Sequence edits to a nanobody designed against the copper chaperone CopZ

The target was the copper chaperone CopZ from Bacillota: MEKQTFIVEGMSCNHCKNAVETAVGALPGVKTAEVDLAAKQLTVEFDASILSIARIKSAIEEQGYDVA

The starting binder was a nanobody, numbered sequentially along its chain: QVQLQESGGGLVQPGSSLRLSCAASGFTFEDYNMHWVRQAPGKGPEWVSIINKRGHHTNYATSVKGRFSISRDNPSKTLYLQMNSLRPEDSAVYYCARPRPYYDSDSYDFDDHFYRGQGTQVTVSS

All complexes were modelled, and all binding outcomes are predictions rather than measurements.

The first trial gave the binder tyrosine in place of Asn52, alanine for His57, phenylalanine for Tyr102 and tryptophan for Phe114. On the target, the old residues had respectively touched Gly64 and Asp66; Glu61; Leu37 and Ala38; and Cys13. The edits rendered the modelled binder far less sticky than the starting design, which remained the reference. No reliable pose emerged, and no single edit could be blamed.

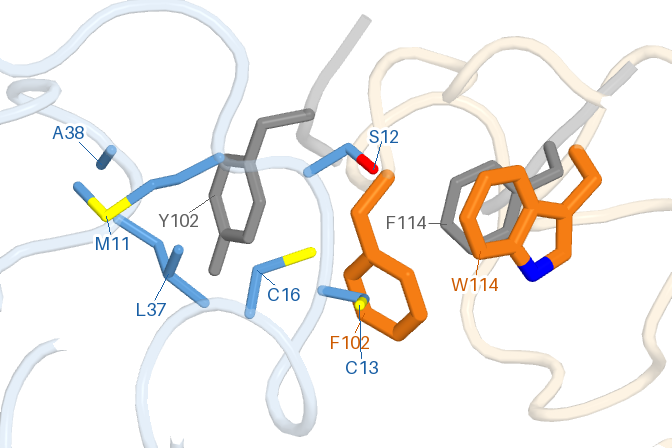
Phenylalanine for Tyr102 and tryptophan for Phe114, overlaid on the reference pose (old side chains gray, new orange), near target Cys13, Leu37 and Ala38 (blue). The close-ups each come from a single predicted structure, whose polar contacts are dashed; the text follows the consensus of the predictions, so the two can differ.

Next came tyrosine in place of His57, which lay against target Glu61, and lysine in place of Asn59, which hydrogen-bonded to target Gln63. Introduced into the reference, the pair produced a large loss in predicted binding and left the pose uncertain. Losing the Gln63 bond may have contributed.

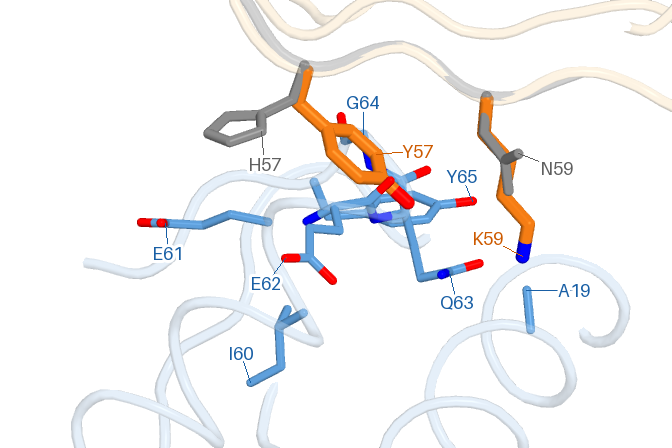
Tyrosine for His57 and lysine for Asn59, overlaid on the reference pose near target Glu61 and Gln63.

The third trial revisited the contact with target Glu61, with arginine in place of His57. In this variant, the predicted interaction was roughly preserved, and the reference stood. Arg57 formed salt bridges with target Glu61 and Asp66 and lay against Gly64. Meanwhile, binder Asn52 lost target Gly64, and binder Lys53 lost target Asp66, perhaps cancelling the gain.

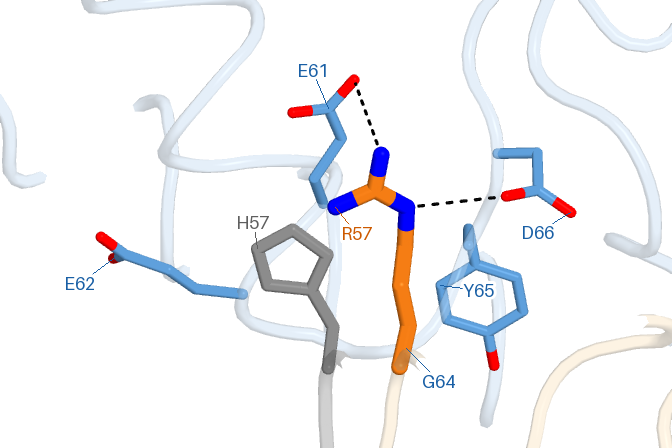
Arginine for His57, near target Glu61, Gly64 and Asp66.

The fourth trial put asparagine in place of Ile50, which rested on target Gly64 and Tyr65. Benchmarked against the reference, the variant ranked far lower for predicted binding and could not be placed reliably. A polar amide probably substituted poorly for hydrocarbon against this glycine and aromatic ring.

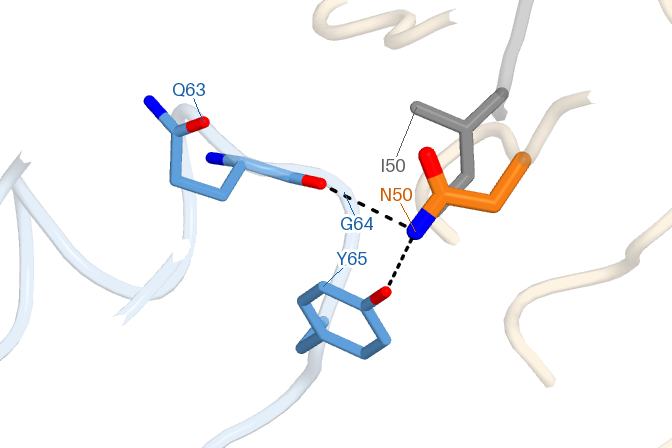
Asparagine for Ile50, near target Gly64 and Tyr65.

The fifth trial put glutamate in place of His113, a CDR3 residue that hydrogen-bonded to target Ser12 and touched Cys13. With glutamate present, the binder's predicted hold tightened, and the variant became the reference. Glu113 kept the Cys13 contact and bonded to the backbone of target Asn14, where an amide NH would plausibly suit a carboxylate. Binder Arg100 gained a backbone hydrogen bond to target Ser12, and binder Asn59 settled against target Gln63.

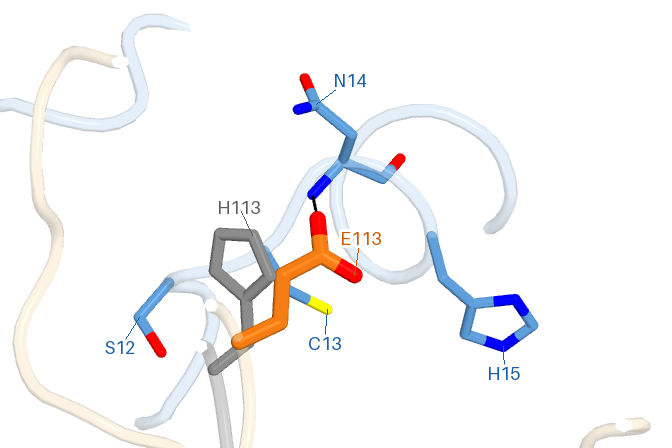
Glutamate for His113, near target Ser12, Cys13 and Asn14.

The sixth trial combined arginine in place of His57, beside target Glu61, with serine in place of Pro99, which grazed target Gly10 and Ser12. The pair made the modelled binder stickier and was carried forward. Arg57 again bridged target Glu61 and Asp66, Ser99 hydrogen-bonded to target Ser12, and binder Ser107 and Glu113 gained contacts with target Asn14, although binder Asn33 and Lys53 lost contacts. Arginine's earlier neutrality suggested a role for serine, but serine was not tested alone and the background had changed.

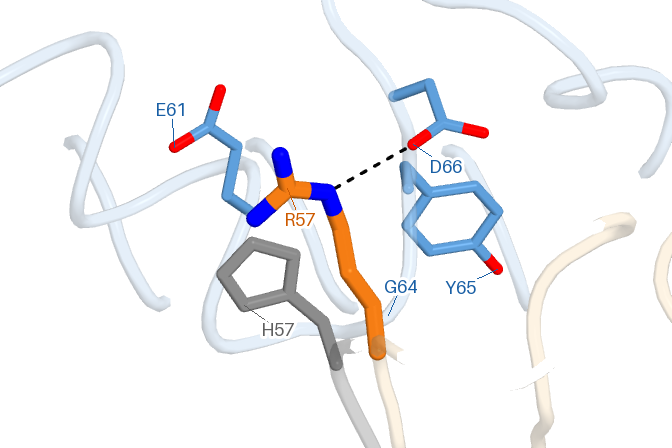
Arginine for His57, beside target Glu61 and Asp66.

The seventh trial put lysine in place of Asn33, glutamate for Ser99, serine for Asp106 and aspartate for Glu113. Asn33 had skirted target Glu9, Gly10, Gly64 and Tyr65; Ser99 had bonded to target Ser12; and target Asn14 had been grazed by Asp106 and bonded by Glu113. The predicted interaction was greatly weakened, with no dependable pose. Crowding at position 99 or shorter reach at 113 could have contributed.

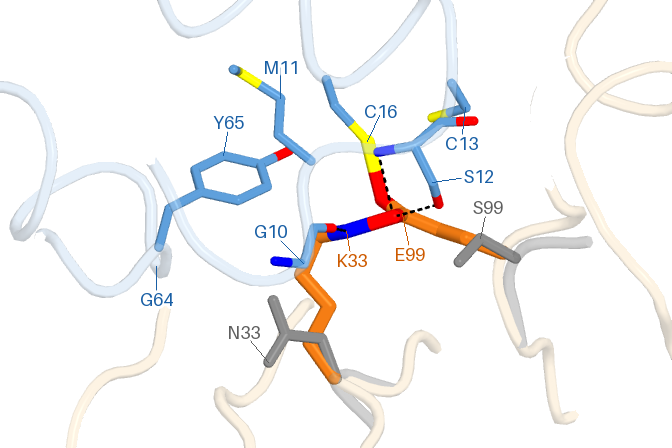
Lysine for Asn33 and glutamate for Ser99, near target Gly10 and Ser12.

The eighth trial put serine in place of Asn52 and isoleucine in place of Arg57. Both old residues engaged target Asp66, and the arginine also reached Glu61 and Gly64. The variant ranked far below the reference for predicted binding, and its pose was unresolved. The acidic patch had probably lost suitable polar partners.

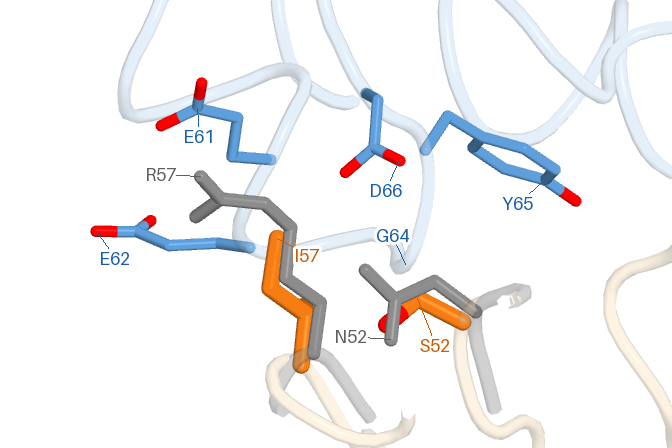
Serine for Asn52 and isoleucine for Arg57, near target Glu61 and Asp66.

The ninth trial put aspartate in place of Tyr103, which had no consistent target contact. The binder's predicted grip held about steady, and the edit was not kept. Aspartate also found no partner, which likely explained the indifference.

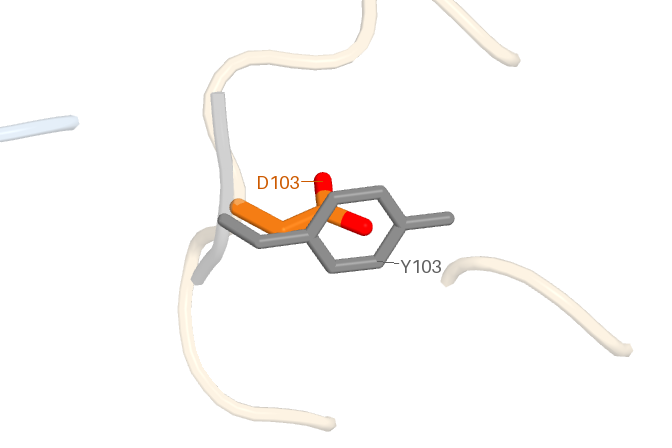
Aspartate for Tyr103, with no target residue close enough to draw.

The tenth trial put alanine in place of Asn33, which lightly touched target Glu9, Gly10, Gly64 and Tyr65. The edit left the modelled binder less sticky. Ala33 made no lasting contact, suggesting that even those glancing touches mattered, or that asparagine helped shape CDR1.

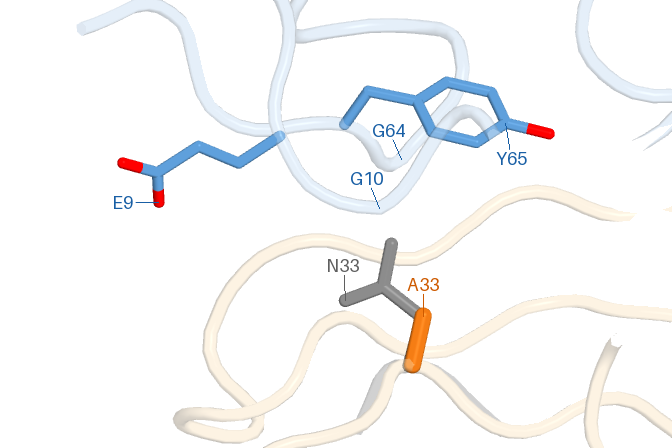
Alanine for Asn33, near target Glu9, Gly10 and Tyr65.

The eleventh trial put serine in place of Ile50, arginine for His56, asparagine for Arg57 and glutamine for Tyr108. On the target, the old residues had respectively covered Gly64 and Tyr65, brushed Asp66, bridged Glu61 and Asp66, and leaned on Asn14. Together the edits produced a large loss in computed binding and no trustworthy pose. Polarity at position 50 was again suspect, as was losing the salt bridges.

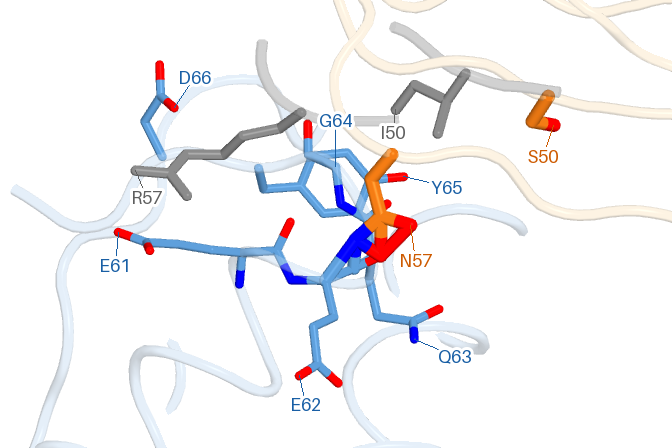
Serine for Ile50 and asparagine for Arg57, near target Glu61, Tyr65 and Asp66.

The twelfth trial put aspartate in place of both Asn33 and Glu113, serine for Asn52 and arginine for His56. Asn33 had bordered target Glu9, Glu113 had bonded to target Asn14, and the other two had adjoined target Asp66. In this variant, the predicted interaction was much weakened and the placement unclear. Repulsion near Glu9 and shortened hydrogen-bonding side chains were possible causes.

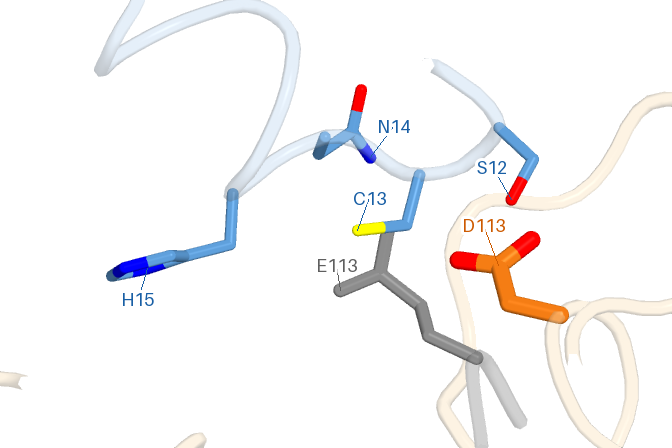
Aspartate for Glu113, near target Cys13 and Asn14.

The thirteenth trial put proline in place of Lys53 and Asp104, and aspartate in place of Tyr103 and Tyr108. Lys53 had formed a salt bridge with target Glu9 and Tyr108 had rested on target Asn14, while the others lacked steady contacts. The variant ranked higher for predicted binding and became the reference. Pro53 only brushed target Asp66, Asp108 only brushed target Asn14, and binder Ser107 lost its bond to that asparagine. The contacts thus did not explain the gain, though the prolines may have stiffened their loops.

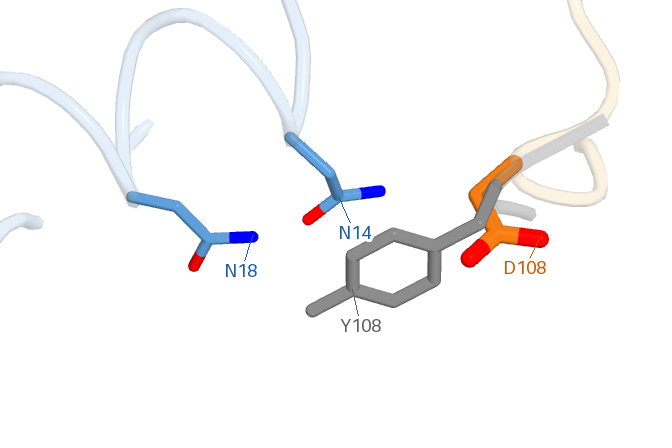
Aspartate for Tyr108, near target Asn14 and Asn18.

The fourteenth trial put proline in place of Asn33, lysine for Pro53, serine for Asp109 and histidine for Glu113. Only Glu113 had been firmly engaged, with target Cys13 and Asn14. With these edits, the predicted hold loosened sharply and the pose shifted. Pro33 met target Gly10 and Lys53 regained target Glu9, but His113 lacked the bonds to target Asn14, and binder Arg57 lost target Gly64 and Asp66. The losses apparently outweighed the gains.

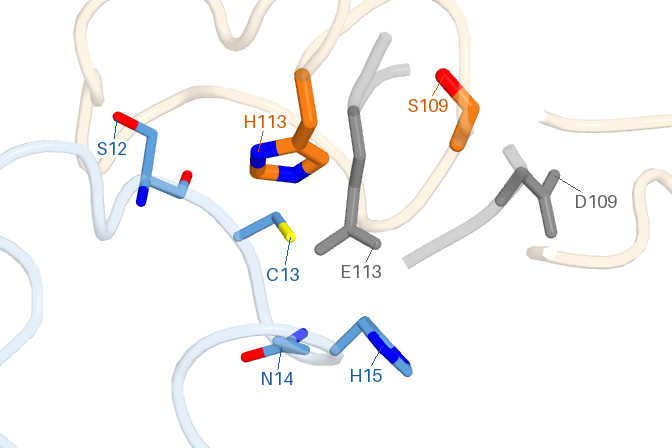
Histidine for Glu113 and serine for Asp109, with target Cys13 and Asn14.

The fifteenth trial put tyrosine in place of Asn33, still loosely touching target Glu9, Gly10, Gly64 and Tyr65. The modelled binder was about as sticky as before, and the reference stood. Tyr33 lay against target Glu9, Gly10 and Tyr65 and hydrogen-bonded to Asp66 and the Glu9 backbone. Binder Ile50, Asn52 and Tyr102 each lost packing, so the ring seemed to gain at their expense.

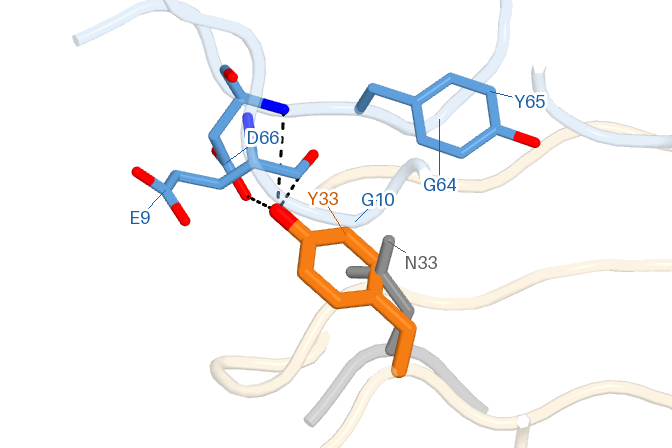
Tyrosine for Asn33, near target Glu9, Tyr65 and Asp66.

The sixteenth trial put asparagine in place of Ile50, glutamine for Asn52, lysine for Pro53 and tyrosine for Glu113. Ile50 had covered target Gly64 and Tyr65, the next two had adjoined target Asp66, and Glu113 had bonded to target Asn14. The set produced a large loss in predicted binding, without a credible pose. The position 50 edit, damaging alone earlier, may have sufficed.

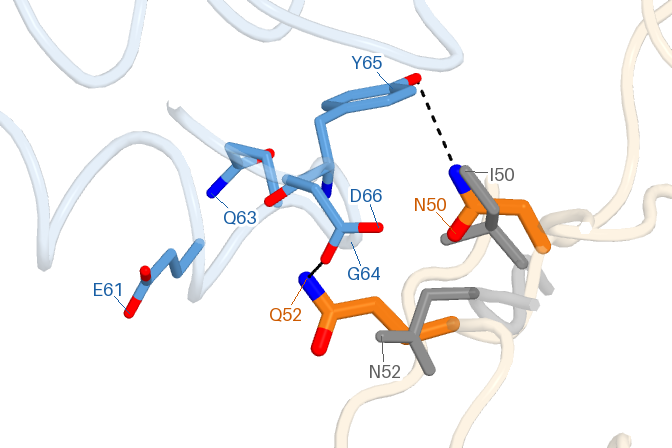
Asparagine for Ile50 and glutamine for Asn52, near target Gly64, Tyr65 and Asp66.

The seventeenth trial put glutamine in place of Asn59 and arginine in place of Ser99, which had hydrogen-bonded to target Gln63 and Ser12, respectively. The predicted interaction was greatly weakened and its geometry uncertain. Longer side chains may not have fitted where short ones had bonded.

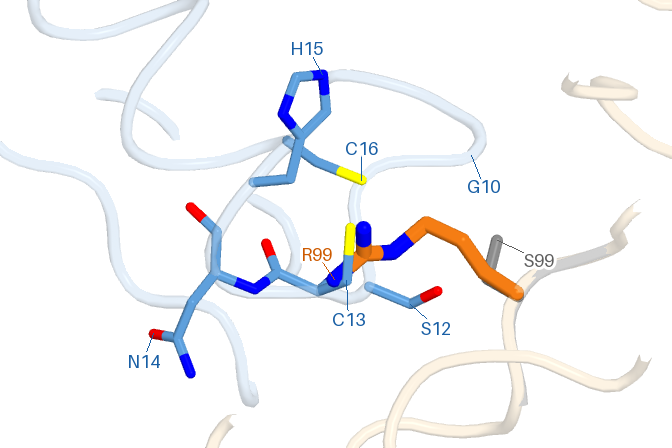
Arginine for Ser99, overlaid on the reference pose near target Ser12 and Cys13.

The best design came from the thirteenth trial. It carried Pro53, Arg57, Ser99, Asp103, Pro104, Asp108 and Glu113 and far exceeded the start in predicted binding, with an interface modelled at moderate confidence.

Its sequence was: QVQLQESGGGLVQPGSSLRLSCAASGFTFEDYNMHWVRQAPGKGPEWVSIINPRGHRTNYATSVKGRFSISRDNPSKTLYLQMNSLRPEDSAVYYCARSRPYDPSDSDDFDDEFYRGQGTQVTVSS

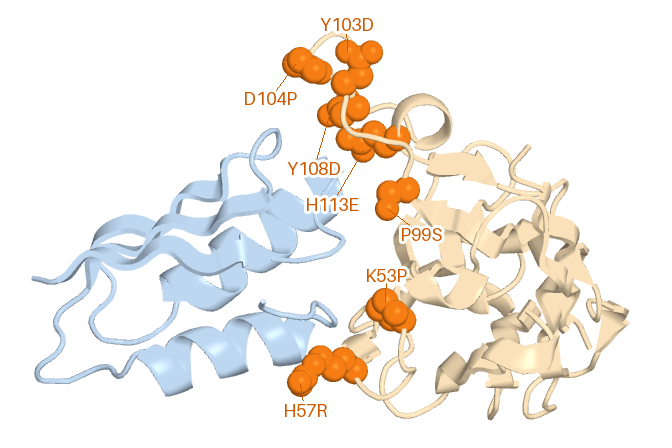
The final complex, with the target pale blue, the binder pale orange and changed side chains as orange spheres.

Overall, the predictions favored a binder with hydrophobic Ile50 over target Gly64 and Tyr65, and a glutamate at 113 reaching target Asn14; single edits supported both. Combined edits pointed less directly to compact polar residues at 52, 59 and 99, facing target Asp66, Gln63 and Ser12, and to arginine at 57 for target Glu61 and Asp66. The final model also set binder Trp47 on target His15, Tyr102 on target Ser12, Leu37 and Ala38, and Phe114 on target Cys13, though none of these aromatics was tested alone. Binder position 33 accepted asparagine or tyrosine, and the salt bridge to target Glu9 appeared dispensable. The predictions disfavored a polar residue at 50, alanine at 33, and combinations that enlarged Ser99 or replaced Asn52, Asn59 or Glu113.